Engineer: The target is the chromosome segregation protein ParM from Xenorhabdus sp. KJ12.1, or possibly one domain of it: MSEIKSKHRMSAIQRDILFSLFLLDKKMNSPVAVSDLRKILNKTRAVDLQISNFSVSCKTLKDRGYLLKYRDKITLRVAYRLTEKGMEEGEKEYVKRMNTIT

The starting binder is a nanobody: QVQLVESGGGLVQAGDSLRLSCAASGRIDSDFVLGWFRQAPGKERERVASINLSDGSTDYADSVKGRFTISRDNAKRTLYLQMNTLKPEDTAVYYCAAIDNLNNRYWGQGTQVTVSS

Modelled complex:
């Protein structure tokens, strides 16, 4: 069940989203605005993420159960947070990247 | 890329009703939330009402619940705000807004509503 690896291929953008949200969730303990997430991902990129690719990646991760989508009732802004499944996958990505750096 | 034009504002007496319209042009799909905001002199702009185009759900500021109704027409190109039992504290510039799933936000020019006692 949960320990079974997904059959779905995970794109580099999707892994970056899960990694970034894993780190941010530990600091914020709250959803992250989609616009802030995109800015954070773009900080480490030579070429900014295409809006359509980023949008599709977020939707795919949500549809596959890795993300929860929130819309703020006052500002109407969209934010995402990791599900339990998303936290597990984000942690795997974190460990992978920390082992690569070291 | 999205244009919004408000109309229907004016000067009315306390207790009166008024209906605001917002004509939308450009591509607006089910990923958008549409809303009405207002800004009184010297105050910050505040959300009045919203409608989520994906499921039709609505939300209202506490100060207008039971008095204001957000709706849209069958063609989904015009957003309405029906304002009943108007109070002087409802006096503000009212703005139509659209926001997509990436937090791109579009505003109209605003329409003045003045409620005299």
């Amino acid at each position: 069940m949960s320990e079974i690896k997904s059959k779905h291929r995970m794109s580099a953008i999707q892994r970056d989203i899960l990694f970034s949200l894993f780190l941010l969730d530990k600091k914020m303990n709250s959803p992250v605005a989609v616009s802030d997430l995109r800015k954070i991902l773009n900080k480490t990129r030579a070429v900014d993420l295409q809006i359509s690719n980023f949008s599709v990646s977020c939707k795919t991760l949500k549809d596959r159960g890795y993300l929860l989508k929130y819309r703020d009732k006052i500002t109407l802004r969209v934010a995402y947070r990791l599900t339990e499944k998303g936290m597990e996958e984000g942690e795997k990505e974190y460990v992978k990247r920390m082992n690569t750096i070291t | 890329q999205v244009q919004l034009v408000e109309s229907g504002g004016g000067l009315v007496q306390a207790g009166d009703s008024l209906r605001l319209s917002c004509a939308a042009s450009g591509r607006i799909d089910s990923d958008f939330v549409l809303g009405w905001f207002r800004q009184a002199p010297g105050k910050e702009r505040e959300r009045v009402a919203s409608i989520n185009l994906s499921d039709g759900s609505t939300d209202y500021a506490d100060s207008v619940k039971g008095r204001f109704t957000i709706s849209r027409d069958n063609a989904k190109r015009t957003l309405y705000l029906q304002m009943n039992t108007l109070k002087p504290e409802d006096t503000a510039v009212y703005y139509c807004a659209a926001i997509d799933n990436l937090n791109n936000r579009y505003w109209g020019q605003g329409t003045q509503v003045t409620v005299s006692s």

Where do they meet?

Analyst: The site centers on the target's K69 to V78 stretch, where basic side chains surround hydrophobic I74 and L76. It extends to the target's A33 to S35 and to helical I51, F54, S55 and K59. The nanobody engages it with all three CDR loops and framework residues F37 and R47. Numbering is sequential along each chain and follows no antibody scheme. Every structure and effect on binding here is computed, not measured.

Engineer: The first step is N101D in the binder. What does it do?

Analyst: N101, in CDR3, hydrogen-bonds to the target's K69 and R71. The mutation comes out ahead in the prediction and becomes the incumbent, the design that subsequent mutations build on and are compared with. Aspartate forms salt bridges with the same residues, although the binder's L102 loses its packing against the target's I51. The gain probably comes from placing a negative charge beside basic side chains with almost no change in shape.

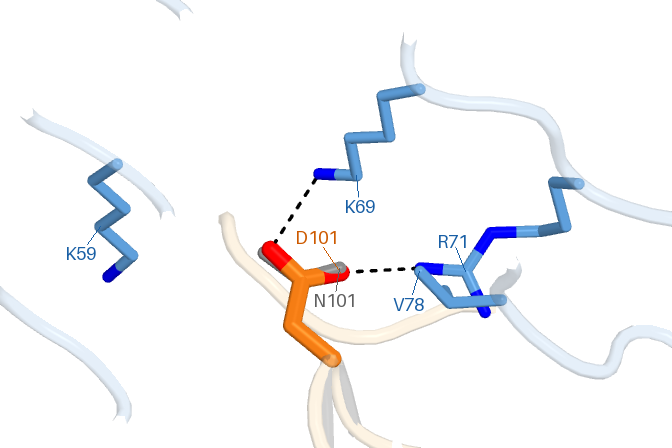
N101D is shown with the old side chain in gray, the new one in orange, and target residues K59, K69, R71 and V78 in blue. Each close-up shows one of several predicted models, with close polar atoms joined by dashes; only those that persist from model to model count as bonds in the text.

Engineer: What about D31Y, in CDR1?

Analyst: D31 hydrogen-bonds through its backbone to the target's R71. Tyrosine is computed to be strongly unfavorable, so the incumbent stays. The variant has no reliable placement on the target. Since tyrosine could offer the same backbone bond, the lost charge or added bulk may be responsible.

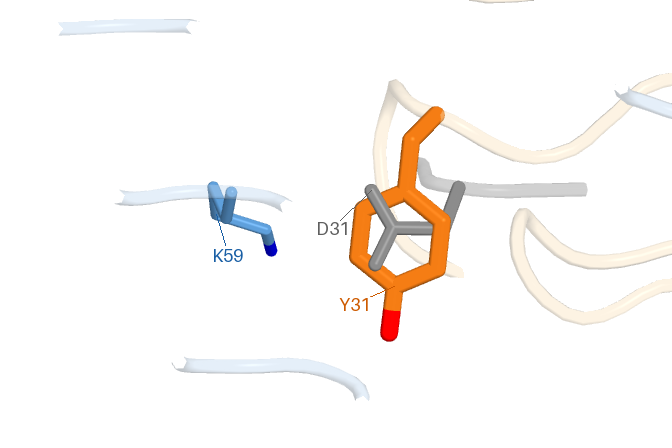
D31Y is shown with the target's K59.

Engineer: How does S50M fare in CDR2?

Analyst: S50 rests against the target's L76. With methionine, the design is expected to be a much weaker binder, and no dependable complex emerges. A greasy side chain suits leucine chemically, but there may be no room for such a long one.

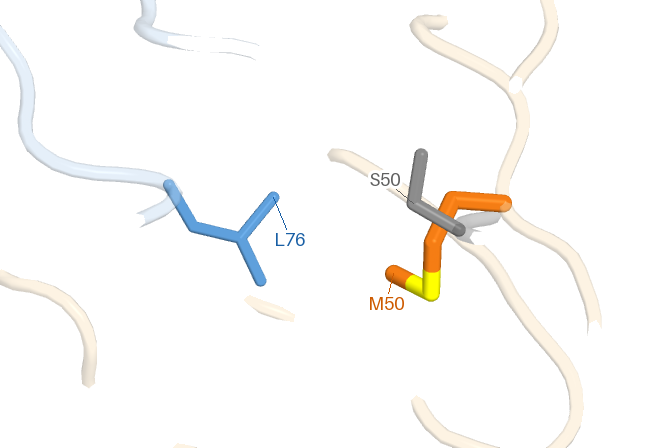
S50M appears beside the target's L76.

Engineer: Back at position 101, what does D101T give?

Analyst: The incumbent's D101 forms salt bridges with the target's K69 and R71. Threonine falls far behind in the prediction, and its binding arrangement is uncertain. It removes the charge and branches near the backbone, either of which could spoil the fit with those basic residues.

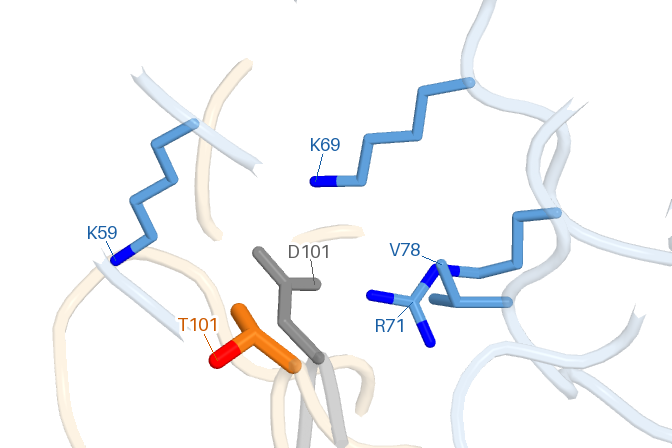
D101T is laid onto the earlier design's pose, with target residues K59, K69, R71 and V78.

Engineer: And V33A, in CDR1?

Analyst: The binder's V33 sits against the target's R71 and L76. Alanine is computed to be favorable, so the incumbent now carries both N101D and V33A. It touches the same target residues, so the contacts alone don't explain the gain. Perhaps the smaller side chain lets the surfaces settle together with less crowding.

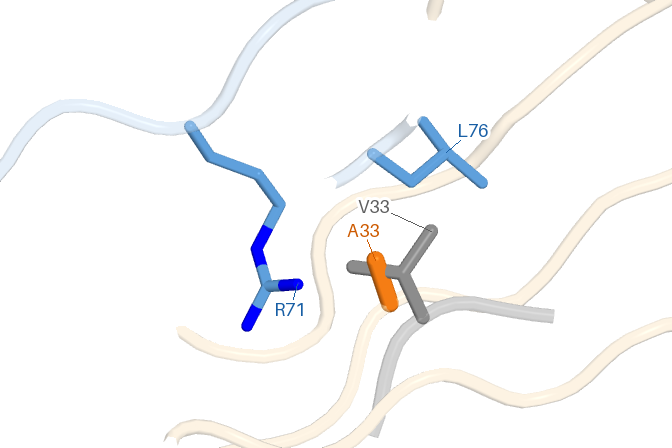
V33A is drawn with the target's R71 and L76.

Engineer: What happens with A33F at that same position?

Analyst: The binder's A33 contacts the target's R71 and L76. Phenylalanine comes out far behind in the prediction. The ring still meets both, but the binder's D31 loses its backbone bond to R71, F37 loses its packing with L76, and D59 no longer packs against the target's K73. Such scattered losses suggest that the ring wedges the surfaces apart.

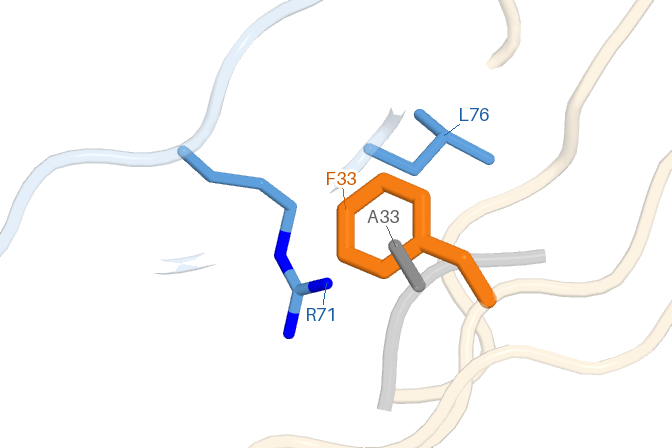
A33F is drawn with the target's R71 and L76.

Engineer: What does D100K do in CDR3?

Analyst: D100 only grazes the target's R71 and V78. Lysine is computed to be highly unfavorable, leaving no trustworthy pose. Reversing the charge near a basic surface plausibly causes repulsion, though aspartate might also help shape the loop.

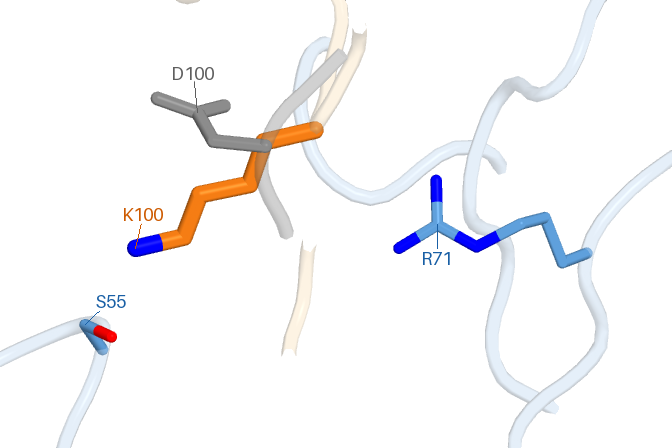
D100K is overlaid on the earlier design's pose, with the target's S55 and R71.

Engineer: How about L102N, further along that loop?

Analyst: In the incumbent, L102 lies against the target's helix at I51, F54 and S55. The variant is expected to be a weaker binder. Asparagine retains only the packing with I51, probably because a shorter, polar side chain covers this largely hydrophobic patch less well.

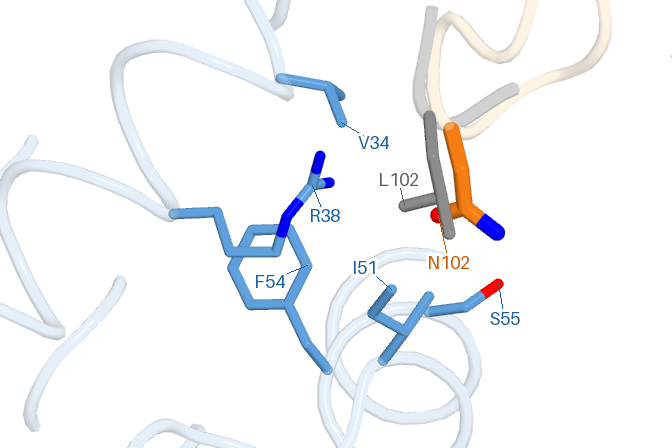
L102N is shown among target residues V34, R38, I51, F54 and S55.

Engineer: Where does D101I land?

Analyst: With V33A in place, D101 is modelled as only brushing the target's V34, S55, K69, R71 and V78. Isoleucine lands far behind in the prediction and cannot be placed with confidence. The earlier salt bridges are therefore unlikely to be the whole story. Aspartate may supply longer-range attraction or a loop shape that branched, uncharged isoleucine and threonine cannot.

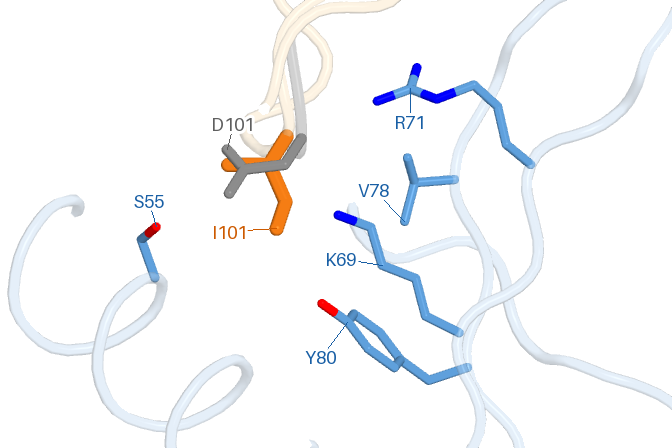
D101I is laid onto the earlier design's pose, with target residues S55, K69, R71, V78 and Y80.

Engineer: What follows from N103F, also in CDR3?

Analyst: N103 nestles against the target's V34, R77 and V78, hydrogen-bonding to S35 and the backbone of V78. A much weaker binder is expected with phenylalanine, and its pose is unresolved. The ring cannot replace the amide's hydrogen bonds and is probably too large for the space.

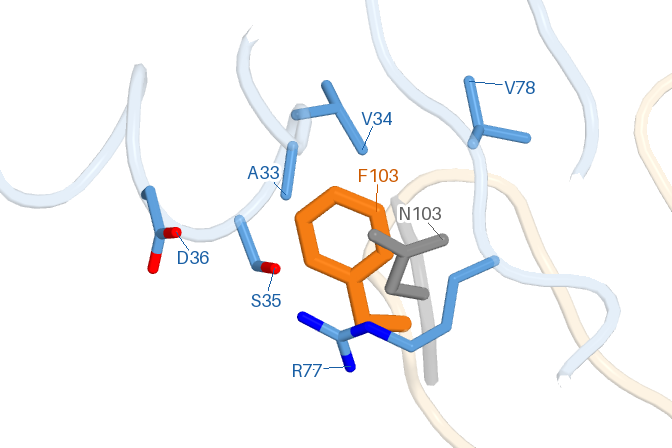
N103F is overlaid on the earlier design's pose, with target residues including V34, S35, R77 and V78.

Engineer: And R105K?

Analyst: R105, in CDR3, donates a hydrogen bond to the backbone of the target's T75. Lysine comes out about level in the prediction, and the incumbent keeps arginine. The bond persists, which suggests that either long, basic donor can serve.

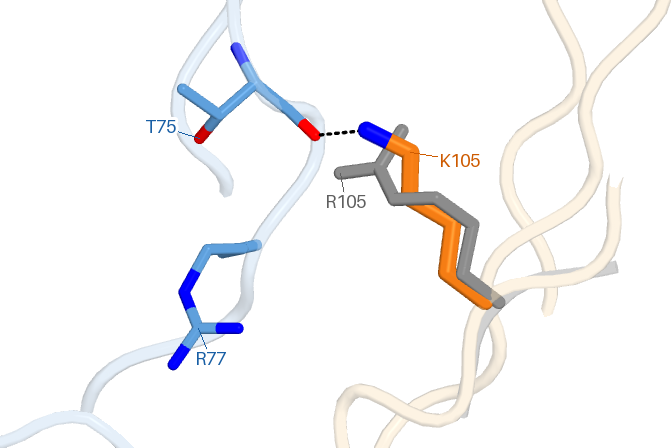
R105K appears with the target's T75 and R77.

Engineer: Returning to CDR1, what does F32I change?

Analyst: F32 makes only glancing contact with the target's R71. The mutation is computed to be unfavorable. Isoleucine has similarly faint contact, while the binder's D59 loses its salt bridge with the target's K73. The effect may be indirect, with phenylalanine supporting the conformation of CDR1.

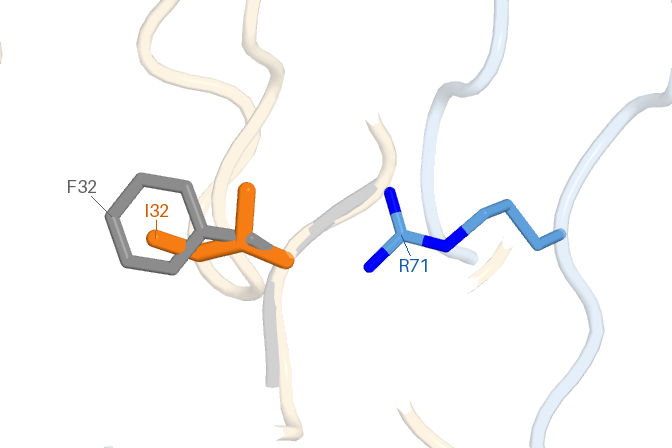
F32I is shown with the target's R71.

Engineer: How does D31Y fare now that the incumbent includes V33A?

Analyst: D31 still makes its backbone hydrogen bond to the target's R71. Tyrosine again comes out far behind in the prediction, without a credible pose. Seeing this in both backgrounds suggests that aspartate's size or charge matters, although the backbone contact doesn't reveal which.

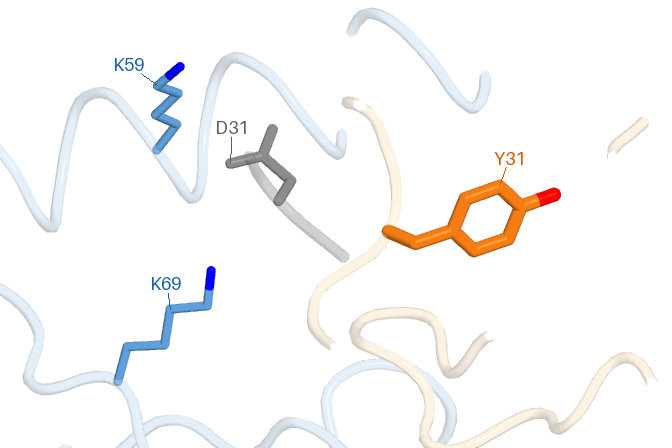
D31Y is laid onto the earlier design's pose, with the target's K59 and K69.

Engineer: What is the result for D100W?

Analyst: D100 sits at the fringe of the target's R71 and V78. Tryptophan is expected to make a far weaker binder, and no convincing complex is modelled. Because tryptophan is neutral, repulsion cannot explain both this and the lysine result. Loss of the acid, or extra bulk in the loop, would fit both.

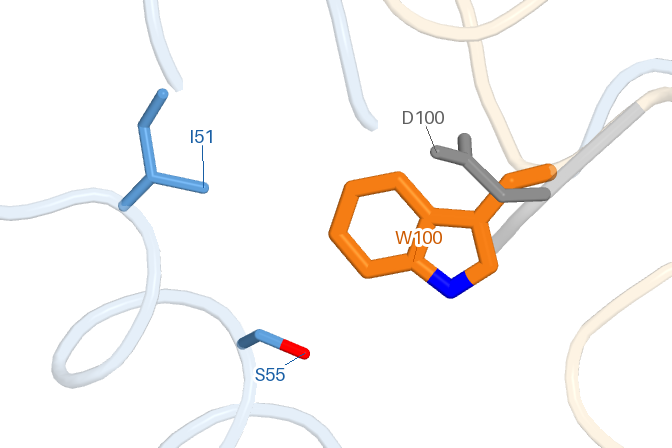
D100W is overlaid on the earlier design's pose, with the target's I51 and S55.

Engineer: What about A33L in the binder?

Analyst: Alanine's methyl group lies by the target's R71 and L76. Leucine is computed to be very unfavorable, with no reliable pose to inspect. The predictions put alanine ahead of valine, and leucine and phenylalanine far behind alanine, which points to a limit on size.

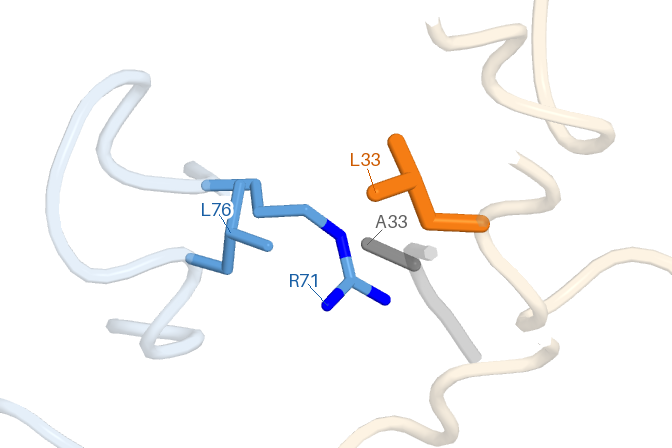
A33L is drawn beside the target's R71 and L76.

Engineer: How does L102F compare with the incumbent?

Analyst: L102 covers the target's I51, F54 and S55. Phenylalanine trails far behind in the prediction. It reaches I51 and S55 but loses F54, and the salt bridge from the binder's D59 to the target's K73 disappears. Together with the asparagine result, this suggests that the patch needs leucine's shape as well as its hydrophobicity.

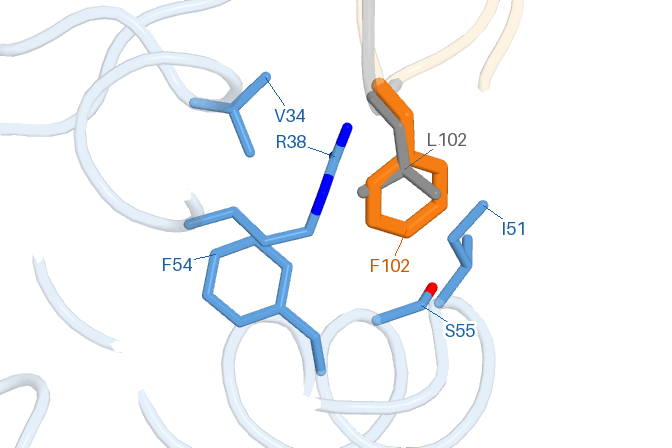
L102F is shown among target residues V34, R38, I51, F54 and S55.

Engineer: What does the I99D step do in CDR3?

Analyst: I99 leans on the target's L76. Predicted binding is essentially unchanged, and the incumbent retains isoleucine. Aspartate still contacts L76, though the binder's D59 loses its salt bridge to the target's K73. Attraction to the basic surface might offset poorer hydrophobic packing, or the position may simply be tolerant.

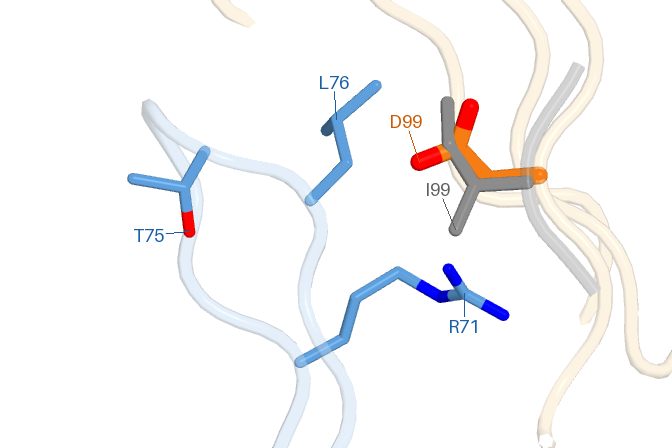
I99D appears with the target's R71, T75 and L76.

Engineer: And L34F, in CDR1?

Analyst: The binder's L34 scarcely reaches the target's L76. The variant is expected to be a weaker binder. Phenylalanine has just as little contact, and the binder's D59 again loses its bridge to the target's K73. That loss also accompanies the neutral I99D, so it is an incomplete explanation. The larger ring may disturb the nanobody's own packing.

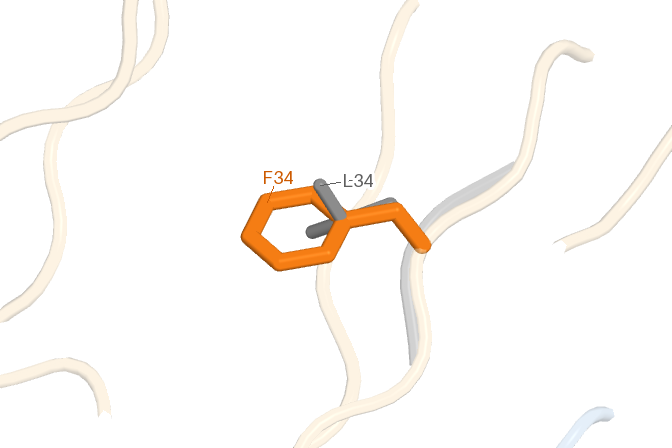
L34F is shown alone, with no target residue close enough to be drawn.

Engineer: Which design is best overall?

Analyst: The one carrying N101D and V33A, which comes out far ahead of the start in the prediction and has a confidently modelled interface: QVQLVESGGGLVQAGDSLRLSCAASGRIDSDFALGWFRQAPGKERERVASINLSDGSTDYADSVKGRFTISRDNAKRTLYLQMNTLKPEDTAVYYCAAIDDLNNRYWGQGTQVTVSS

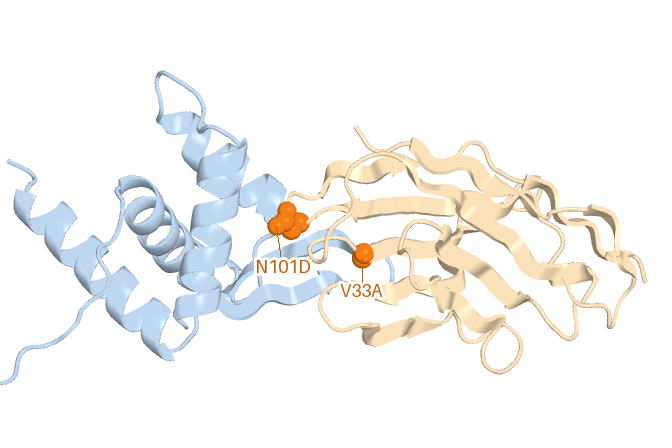
The whole final complex shows the target in pale blue and the binder in pale orange, with side chains that differ from the start as orange spheres.

Engineer: So what does this target want from a binder?

Analyst: The predictions favor a close fit around the target's L76, supplied by the binder's A33, F37, S50 and I99, with small side chains at 33 and 50. In CDR3, they favor leucine at 102 against the target's I51, F54 and S55, and asparagine at 103 to hydrogen-bond with S35 and the V78 backbone. They also favor aspartate at binder positions 31, 100 and 101, plausibly to complement the basic surface even where direct contact is slight.

The binder's R47, D59 and R105 complete the modelled interface at the target's I74, K73 and T75, respectively. Lysine at 105 and aspartate at 99 are each tolerated without a predicted gain. The predictions argue against bulk at 33 or 50, replacing the favored aspartates, swapping L102 for a polar or aromatic residue, and putting a ring at 103. They also favor keeping the binder's F32 and L34, which hardly meet the target but may support the residues that do.